Substitutions in a minibinder against a DUF1330 protein

The target is a bacterial DUF1330 domain-containing protein.

Target sequence: MLFLYIENVNNLNMKKGYWNGQVFEIKNEEKWNNYLSKYTEIAKKHLENNTGNFVPIFAGQPMGKIQGANLMFAALVEFNSLQEALDCFKGEEYQSAFAELGENPEEAVIRNLSIFEGG

Starting binder sequence: MKLTKEEWKEAQRALINVKMLILFTGAEAIRQAPNEEERERLKKIYKDAFTAAVDLEKELKKRVQ

Co-folded model of the target and the binder:
């Protein structure tokens, strides 16, 4: 009983959602820049409307490699919930930006884009 | 005046970097605003700066050879 209640409260603690982007290589700069132009328009709309979604937490280049693949840069974007992060990814505005990378996005950019729930 | 494709690529890269800076610093400044009046004032400043960068990007794109 108590453990079930504690688990249910933890499930309701309103955890944030995140996009994590890690870019390793830009293979087509024109397509990448066109993607970023649309991407920044989405971010601007969220900022203007104070939605609490699409909030840039960090973006930057690593100071050096400690271990692993060579990373050009990474970014972390915060959303009010995992569902908001998923909805934004599936949304028409982001999919329009994503389409700028072409039918085979890996021909434009080698990156990880991951969506997760966290704190 | 016309831009070469390389000049356009450089200009677009720079404007994207400016837009990213506006967004990152704007989100932090708005989050740290001490009251609603200051928050709304900051939103307008960052919105106007971002819009100017977008308008310039569109204008320069028209001039690409």
């Amino acid at each position: 009983m108590l453990f079930l209640y504690i688990e249910n409260v933890n499930n309701l603690n309103m955890k944030k959602g995140y996009w994590n982007g890690q870019v390793f290589e830009i293979k087509n700069e024109e397509k990448w820049n066109n993607y970023l132009s649309k991407y920044t328009e989405i971010a601007k709309k969220h900022l203007e409307n104070n939605t609490g979604n699409f909030v840039p937490i960090f973006a930057g280049q690593p100071m050096g490699k400690i271990q692993g693949a060579n990373l050009m840069f990474a970014a972390l974007v915060e959303f009010n919930s995992l569902q908001e992060a998923l909805d934004c990814f599936k949304g028409e505005e982001y999919q329009s930006a994503f389409a700028e990378l072409g039918e085979n996005p890996e021909e434009a950019v080698i990156r990880n884009l991951s969506i997760f729930e966290g704190g | 005046m016309k831009l070469t494709k390389e000049e356009w690529k450089e200009a677009q890269r720079a404007l994207i970097n400016v837009k990213m800076l506006i967004l990152f610093t704007g989100a932090e400044a708005i989050r740290q605003a001490p009251n609603e009046e200051e928050r709304e004032r900051l939103k307008k400043i960052y919105k106007d700066a971002f819009t100017a960068a977008v308008d310039l990007e569109k204008e320069l794109k028209k001039r690409v050879q």

All structures and effects below come from computational assessment of the interface, with nothing measured in the laboratory.

1. L23R, in helix 1 of the binder, is expected to hurt relative to the starting design. L23 lies against target T40, A43 and K44, and with arginine there the complex cannot be modelled reliably. A long, positive side chain probably suits this patch of methyl groups and lysine less well than leucine does. The starting design remains the incumbent.

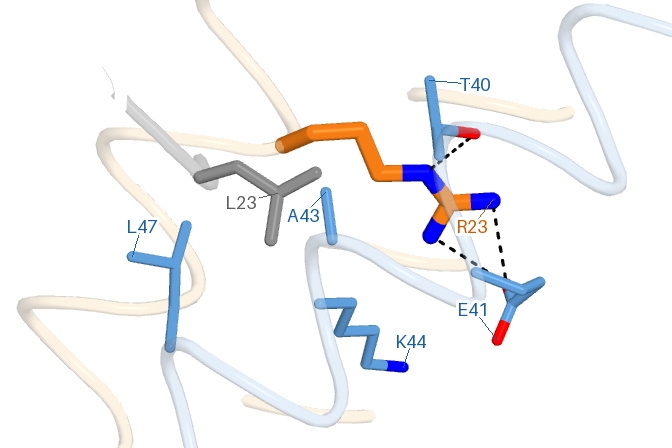
L23R beside target T40, E41, A43, K44 and L47, with the old side chain gray, the new one orange and target residues blue. Dashes in these pictures mark polar contacts in a single prediction; the discussion ignores those that don't recur across predictions.

2. K9R+V54N is predicted to bind more tightly. In helix 1, binder K9 only grazes target E29 and N33, whereas R9 rests against E29. In helix 2, V54 leans on target E41, and N54 hydrogen-bonds to it instead. Both substitutions offer a plausible partner for a glutamate, and neither can take the credit alone. This candidate becomes the incumbent.

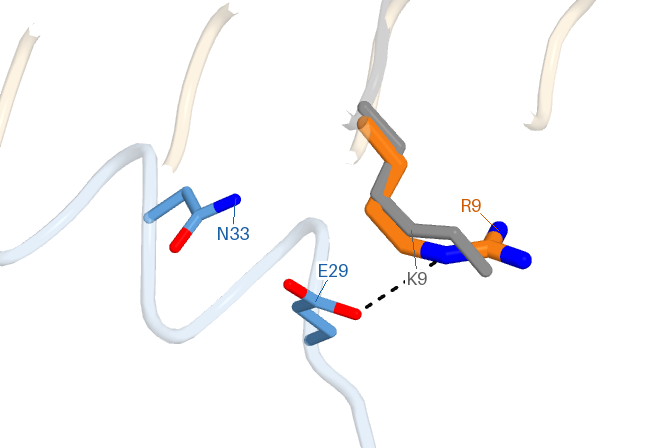
K9R with target E29 and N33.

3. F24E, in helix 1, leaves predicted binding about the same. The phenylalanine meets target P56 and F58, while glutamate keeps only P56, and binder A27 loses its own contact with that proline. The aromatic contact therefore seems dispensable. The incumbent keeps F24.

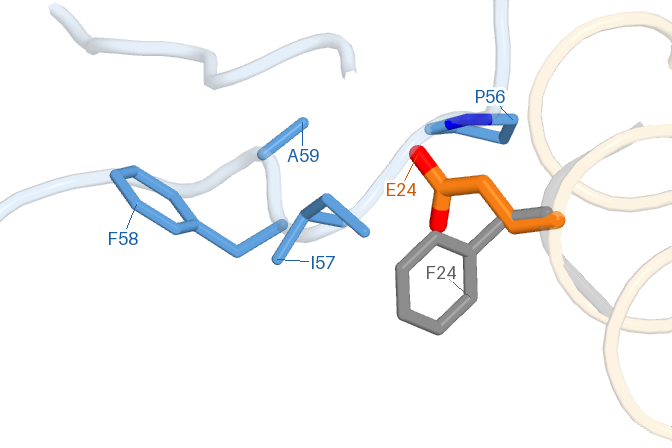
F24E next to target P56, I57, F58 and A59.

4. Q12L is predicted to bind much more weakly. Binder Q12, in helix 1, sits against target N33 and hydrogen-bonds to N34, and the leucine candidate has no dependable bound structure. Leucine is similar in size but its side chain cannot hydrogen-bond, which suggests that these asparagines need a polar partner. Q12 stays.

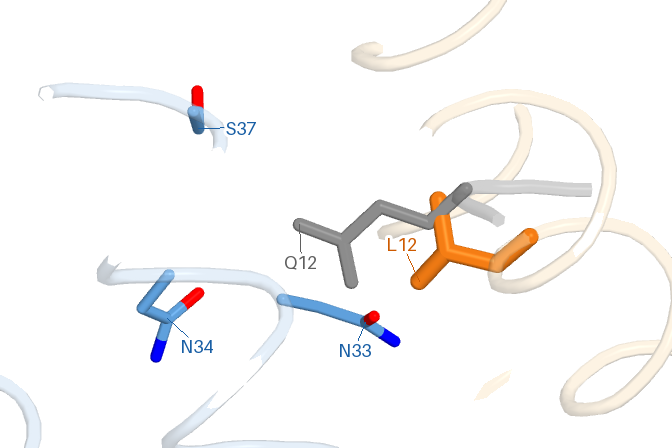
Q12L with target N33, N34 and S37.

5. I16L+R31Y, both in helix 1, is expected to hurt. In the incumbent, I16 nestles against target N33 and L36, and R31 just brushes target V55. The candidate's placement is uncertain. Moving the side-chain branch at position 16 may spoil a close fit, but the tyrosine could also be responsible. Neither is kept.

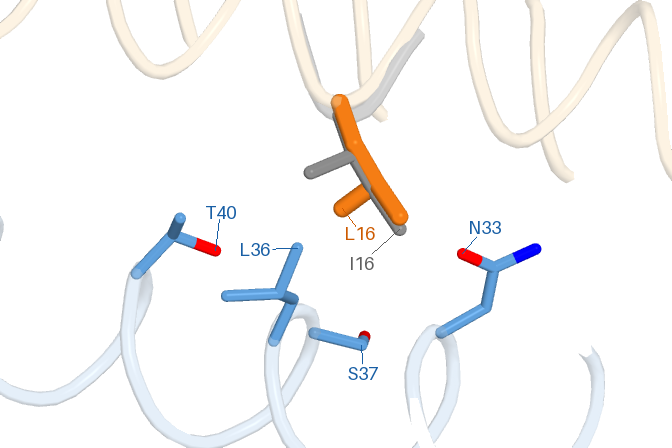
I16L among target N33, L36, S37 and T40.

6. R9M+F24E is expected to help. Binder R9 contacts target E29, while M9 spans E29 and E30, and binder K5 gains a salt bridge to E30. E24 again retains target P56 and gives up F58. Since F24E alone makes little difference to this same incumbent, methionine is the likelier source of the gain, perhaps by lying along the glutamates' methylene groups. Both substitutions are carried forward.

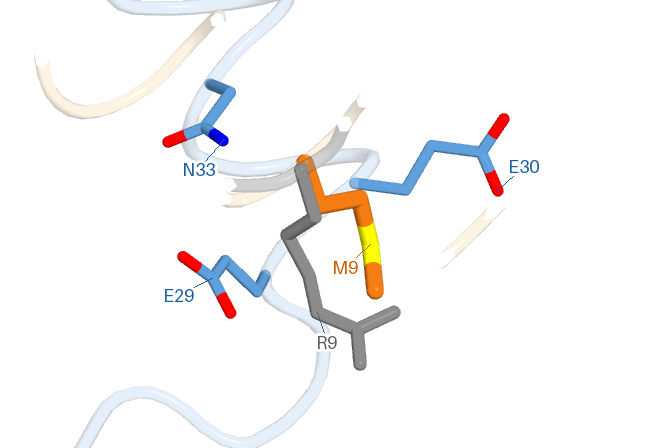
R9M beside target E29, E30 and N33.

7. K19E+K47R is predicted to bind far more weakly. Binder K19, in helix 1, skims target S37 and T40, whereas E19 presses on T40 and hydrogen-bonds to it. In helix 2, K47 contacts target E48, but R47 hardly reaches target L47. Binder L23 loses target T40 and K44, and binder I30 loses L47, although binder I16, E24 and N54 gain target S37, A59 and K44, respectively. The losses may outweigh the gains, or an added negative charge may suit this glutamate-rich surface poorly. The incumbent stands.

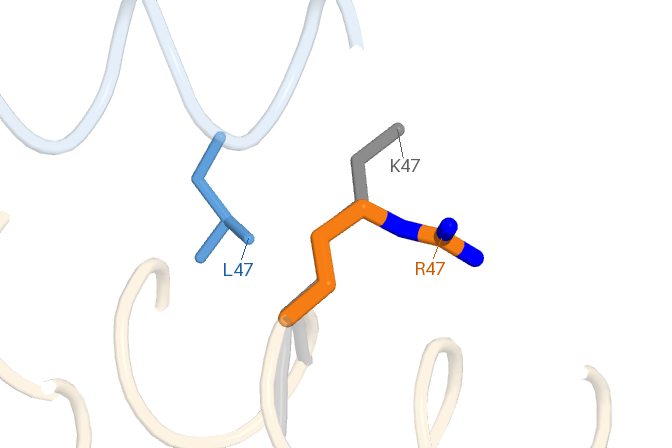
K47R near target L47, with the old binder laid onto the new pose.

8. With R13H+F50W, binding is predicted to be weaker. In helix 1, the salt bridge from R13 to target E29 gives way to glancing contacts of H13 with E29 and N33. In helix 2, W50 covers target T40, E41 and K44, just as F50 does. Binder M9 gains a backbone hydrogen bond with target N33, but binder Q12, K47 and E57 lose their links to target N34, E48 and S37, respectively. Either the missing charge or the larger ring could be the cause, and both substitutions are dropped.

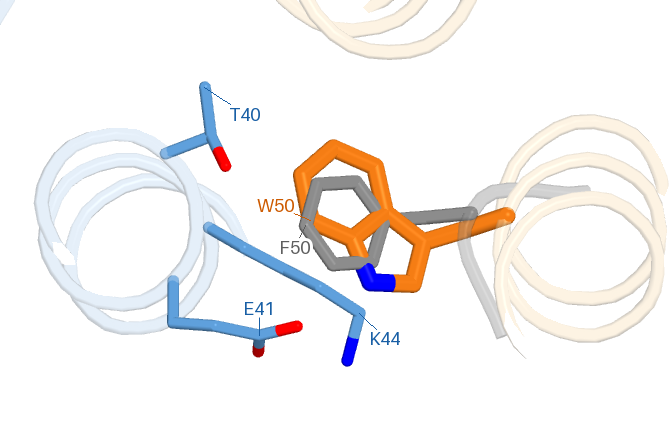
F50W against target T40, E41 and K44.

9. G26N, in helix 1, is expected to make little difference. Glycine scarcely reaches target L47, and asparagine makes fuller contact with it, while binder F50 loses target E41. The two changes may offset each other. The incumbent retains G26.

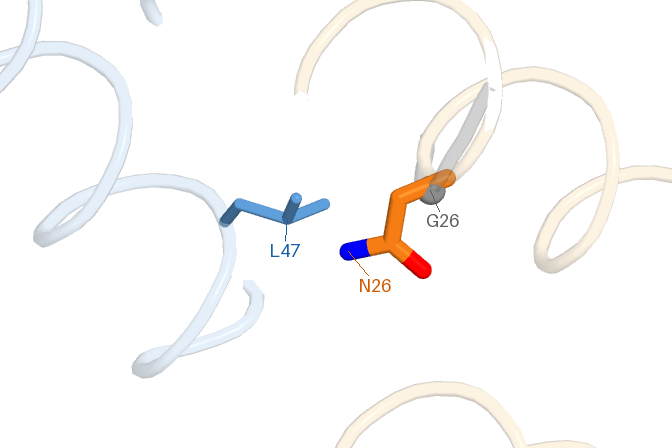
G26N next to target L47.

10. R13K+I16M is expected to hurt badly. The incumbent has R13 salt-bridged to target E29 and I16 against target N33 and L36, but the candidate cannot be placed with confidence. The substitutions preserve positive charge and hydrophobicity, respectively, so side-chain shape probably matters at one or both positions. Neither is adopted.

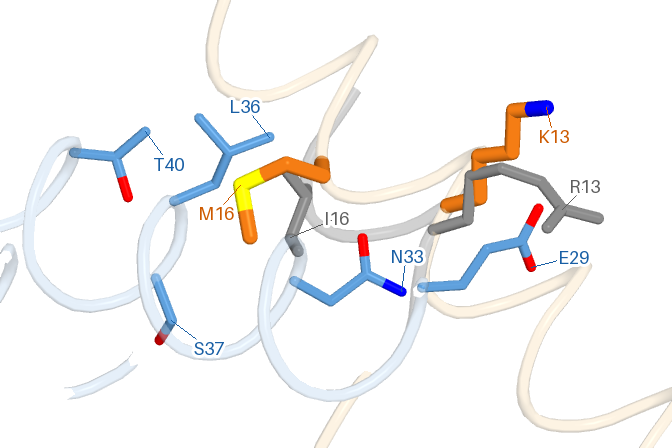
R13K+I16M with target E29, N33, L36, S37 and T40.

11. M9K is predicted to bind more weakly. Restoring the starting lysine trades methionine's contacts with target E29 and E30 for a backbone hydrogen bond with N33. Binder K5 loses its salt bridge to target E30, and binder E57 its hydrogen bond to target S37. Even beside two glutamates, packing seems to serve this position better than positive charge. M9 stays.

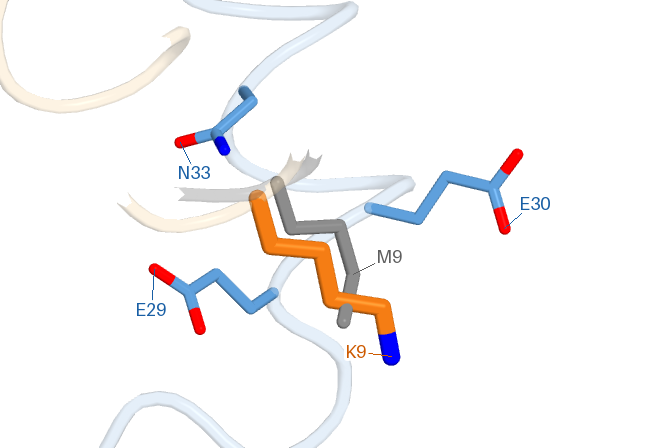
M9K beside target E29, E30 and N33.

12. I16R+N54Y is predicted to bind much more weakly. It replaces the isoleucine resting on target N33 and L36 and the asparagine hydrogen-bonded to target E41, and no trustworthy complex emerges. A charge beside L36 or crowding from the tyrosine could each be responsible. The incumbent is unchanged.

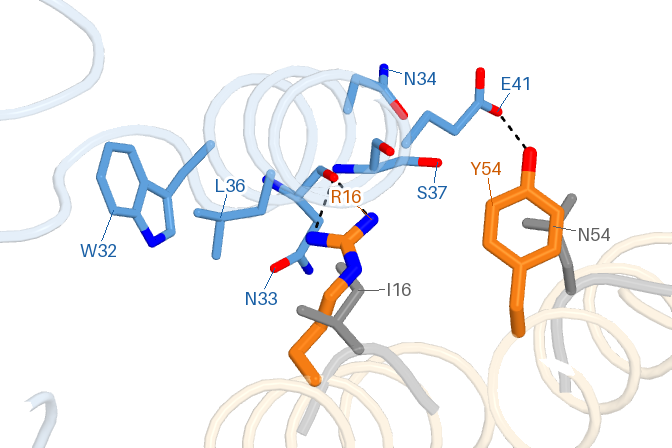
I16R+N54Y with target W32, N33, N34, L36, S37 and E41.

13. I16A is expected to hurt severely. The binder has no reliable placement once the side chain touching target N33 and L36 shrinks to a methyl group. This candidate isolates position 16 and suggests that isoleucine's nonpolar bulk anchors helix 1. I16 is retained.

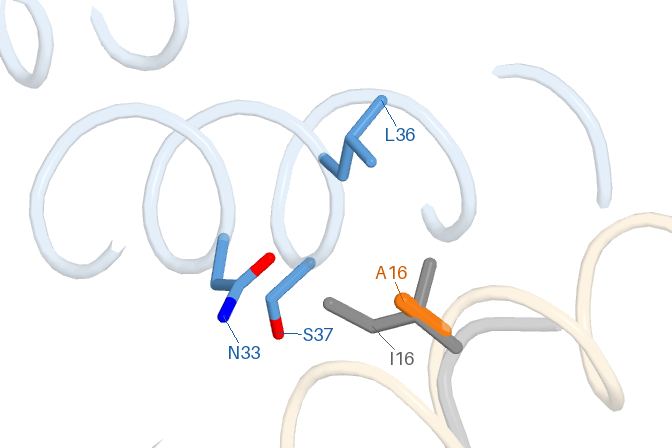
I16A facing target N33, L36 and S37.

14. For K19I+L23A, predicted binding is far weaker. In the incumbent, K19 lightly touches target S37 and T40, and L23 lies across T40, A43 and K44. The candidate's contacts cannot be assigned. Alanine may leave a gap, or isoleucine may sit poorly beside the target's hydroxyl groups. Both are discarded.

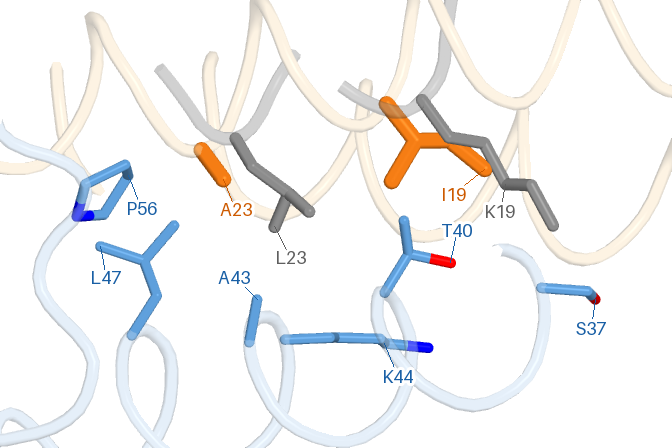
K19I+L23A with target S37, T40, A43, K44, L47 and P56.

15. K19T+A27D, both in helix 1, is expected to hurt greatly. K19 has only marginal contact with target S37 and T40, as A27 does with target L47 and P56, yet the candidate yields no credible bound arrangement. Those light contacts do not explain so large a loss, though a carboxylate beside two nonpolar residues is one possible cause. The incumbent holds.

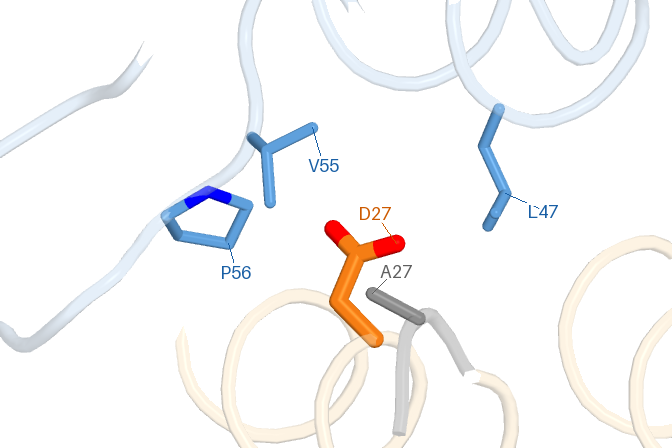
A27D near target L47, V55 and P56.

16. I16Y+L23F is predicted to bind far more weakly. Aromatic rings replace the aliphatic side chains that meet target N33 and L36 and target T40, A43 and K44, and the binding mode becomes uncertain. One or both rings may be too bulky to fit against the target helix. Neither is carried forward.

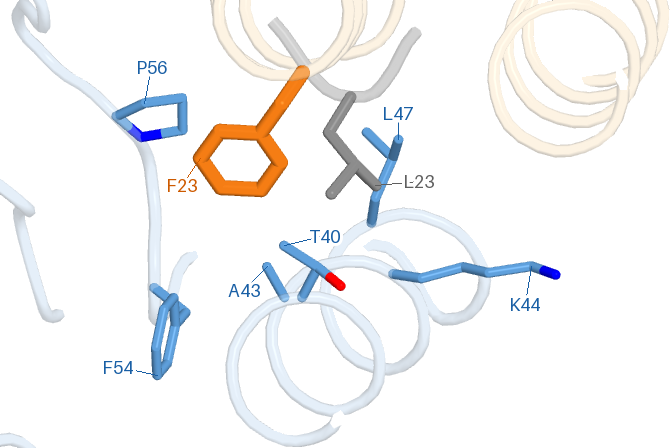
L23F among target T40, A43, K44, L47, F54 and P56.

17. F50D is expected to hurt a great deal. Binder F50 spreads over target T40, E41 and K44, and the aspartate candidate cannot be positioned reliably. Aspartate could in principle pair with K44, but it removes a broad nonpolar surface and brings a like charge near E41, which probably costs more. F50 stays.

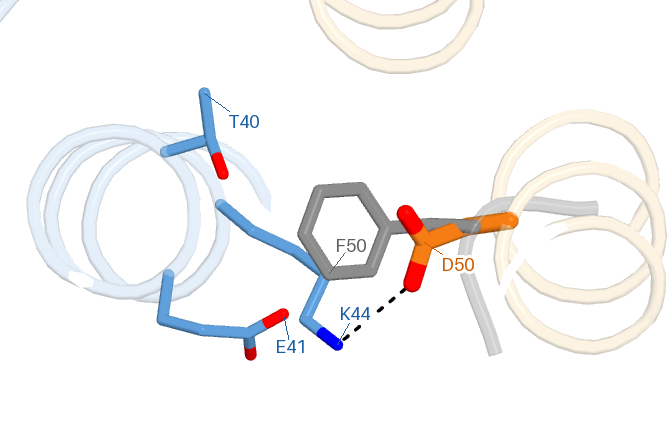
F50D with target T40, E41 and K44.

18. T51I, in helix 2, is predicted to bind more tightly. Threonine only brushes target K44, whereas isoleucine lies against both K44 and E48, plausibly on their hydrocarbon stems. The binder also shifts on the target. Its K19 now rests on target T40 and hydrogen-bonds to it, its M20 exchanges target Y39 and T40 for F73, and its L23 leaves T40. The gain may reflect this repositioning as well as the local fit. The candidate becomes the incumbent.

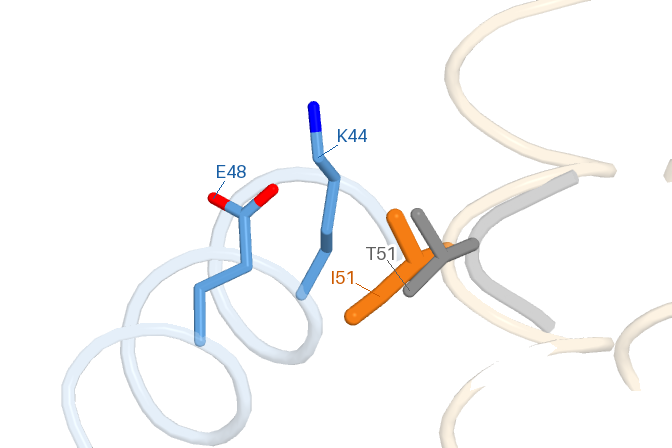
T51I beside target K44 and E48, with the old binder laid onto the new pose.

19. N54V is expected to help. In the shifted incumbent, N54 hydrogen-bonds to target T40 and touches K44. Valine, the starting residue, gives up that bond and fits against T40, E41 and K44. Binder M20 loses target F73, and binder K58 loses its salt bridge to target E41. Valine probably extends the nonpolar patch formed by binder F50 and I51. Asparagine may have suited the earlier arrangement, or may simply have accompanied a useful K9R in candidate 2. N54V is kept.

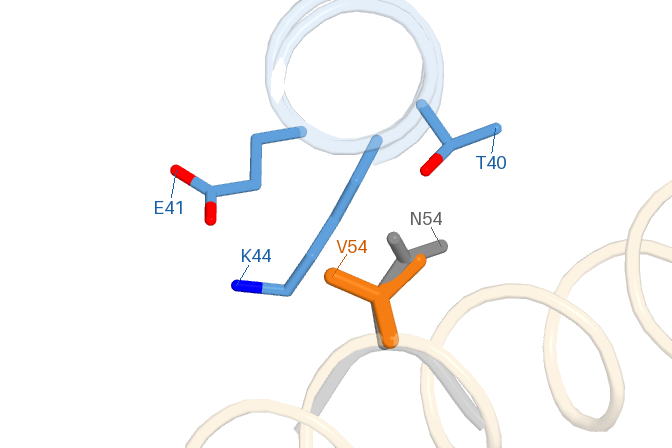
N54V with target T40, E41 and K44.

Candidate 19 is the best design overall. It differs from the start by K9M+F24E+T51I and is predicted to bind much more tightly, with a confidently modelled interface.

Final binder sequence: MKLTKEEWMEAQRALINVKMLILETGAEAIRQAPNEEERERLKKIYKDAFIAAVDLEKELKKRVQ

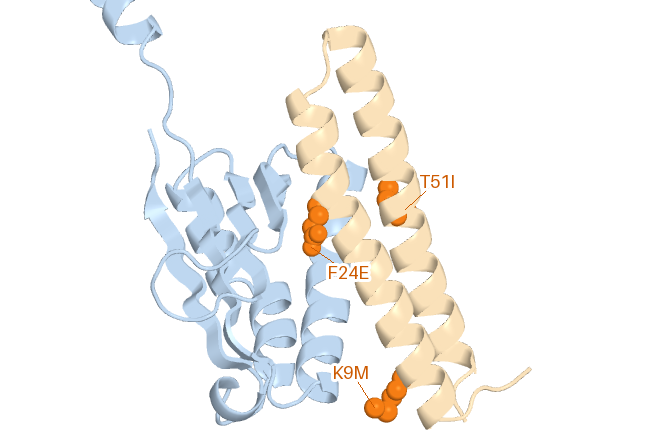
The whole final complex, with the target pale blue, the binder pale orange and the side chains changed by K9M+F24E+T51I as orange spheres.

The predictions favor a binder that covers the target's helical surface from E29 to E48 with well-fitted nonpolar side chains, flanked by specific polar partners. In binder helix 1, they favor isoleucine at 16 against target N33 and L36, and glutamine at 12 for hydrogen bonds to target N34 and S37. Methionine is preferred over lysine at 9, while binder K5 and R13 supply the salt bridges to target E30 and E29. Binder K19 hydrogen-bonds to target T40, though it and R13 are only tested in paired substitutions.

In helix 2, the predictions favor a nonpolar patch of F50, I51 and V54 around target K44, extending to T40, E41, A43, L47 and E48. Binder D55 borders it with a salt bridge to target K44, despite lying near the like-charged E48, and binder E57 hydrogen-bonds to target S37. Toward the target's strands, binder position 24 accepts phenylalanine or glutamate. In the final model, E24 meets target A59, G60 and F73, and binder R31 hydrogen-bonds to the backbone of target I57.

The clearest substitutions to avoid are Q12L, I16A and F50D, and every candidate that replaces I16 is predicted to bind more weakly. The same holds for those replacing L23, although all precede the shift and L23 is not among the main final contacts. Despite the target's many charged residues, the predictions often favor close packing against its lysine and glutamate side chains over adding an opposite charge.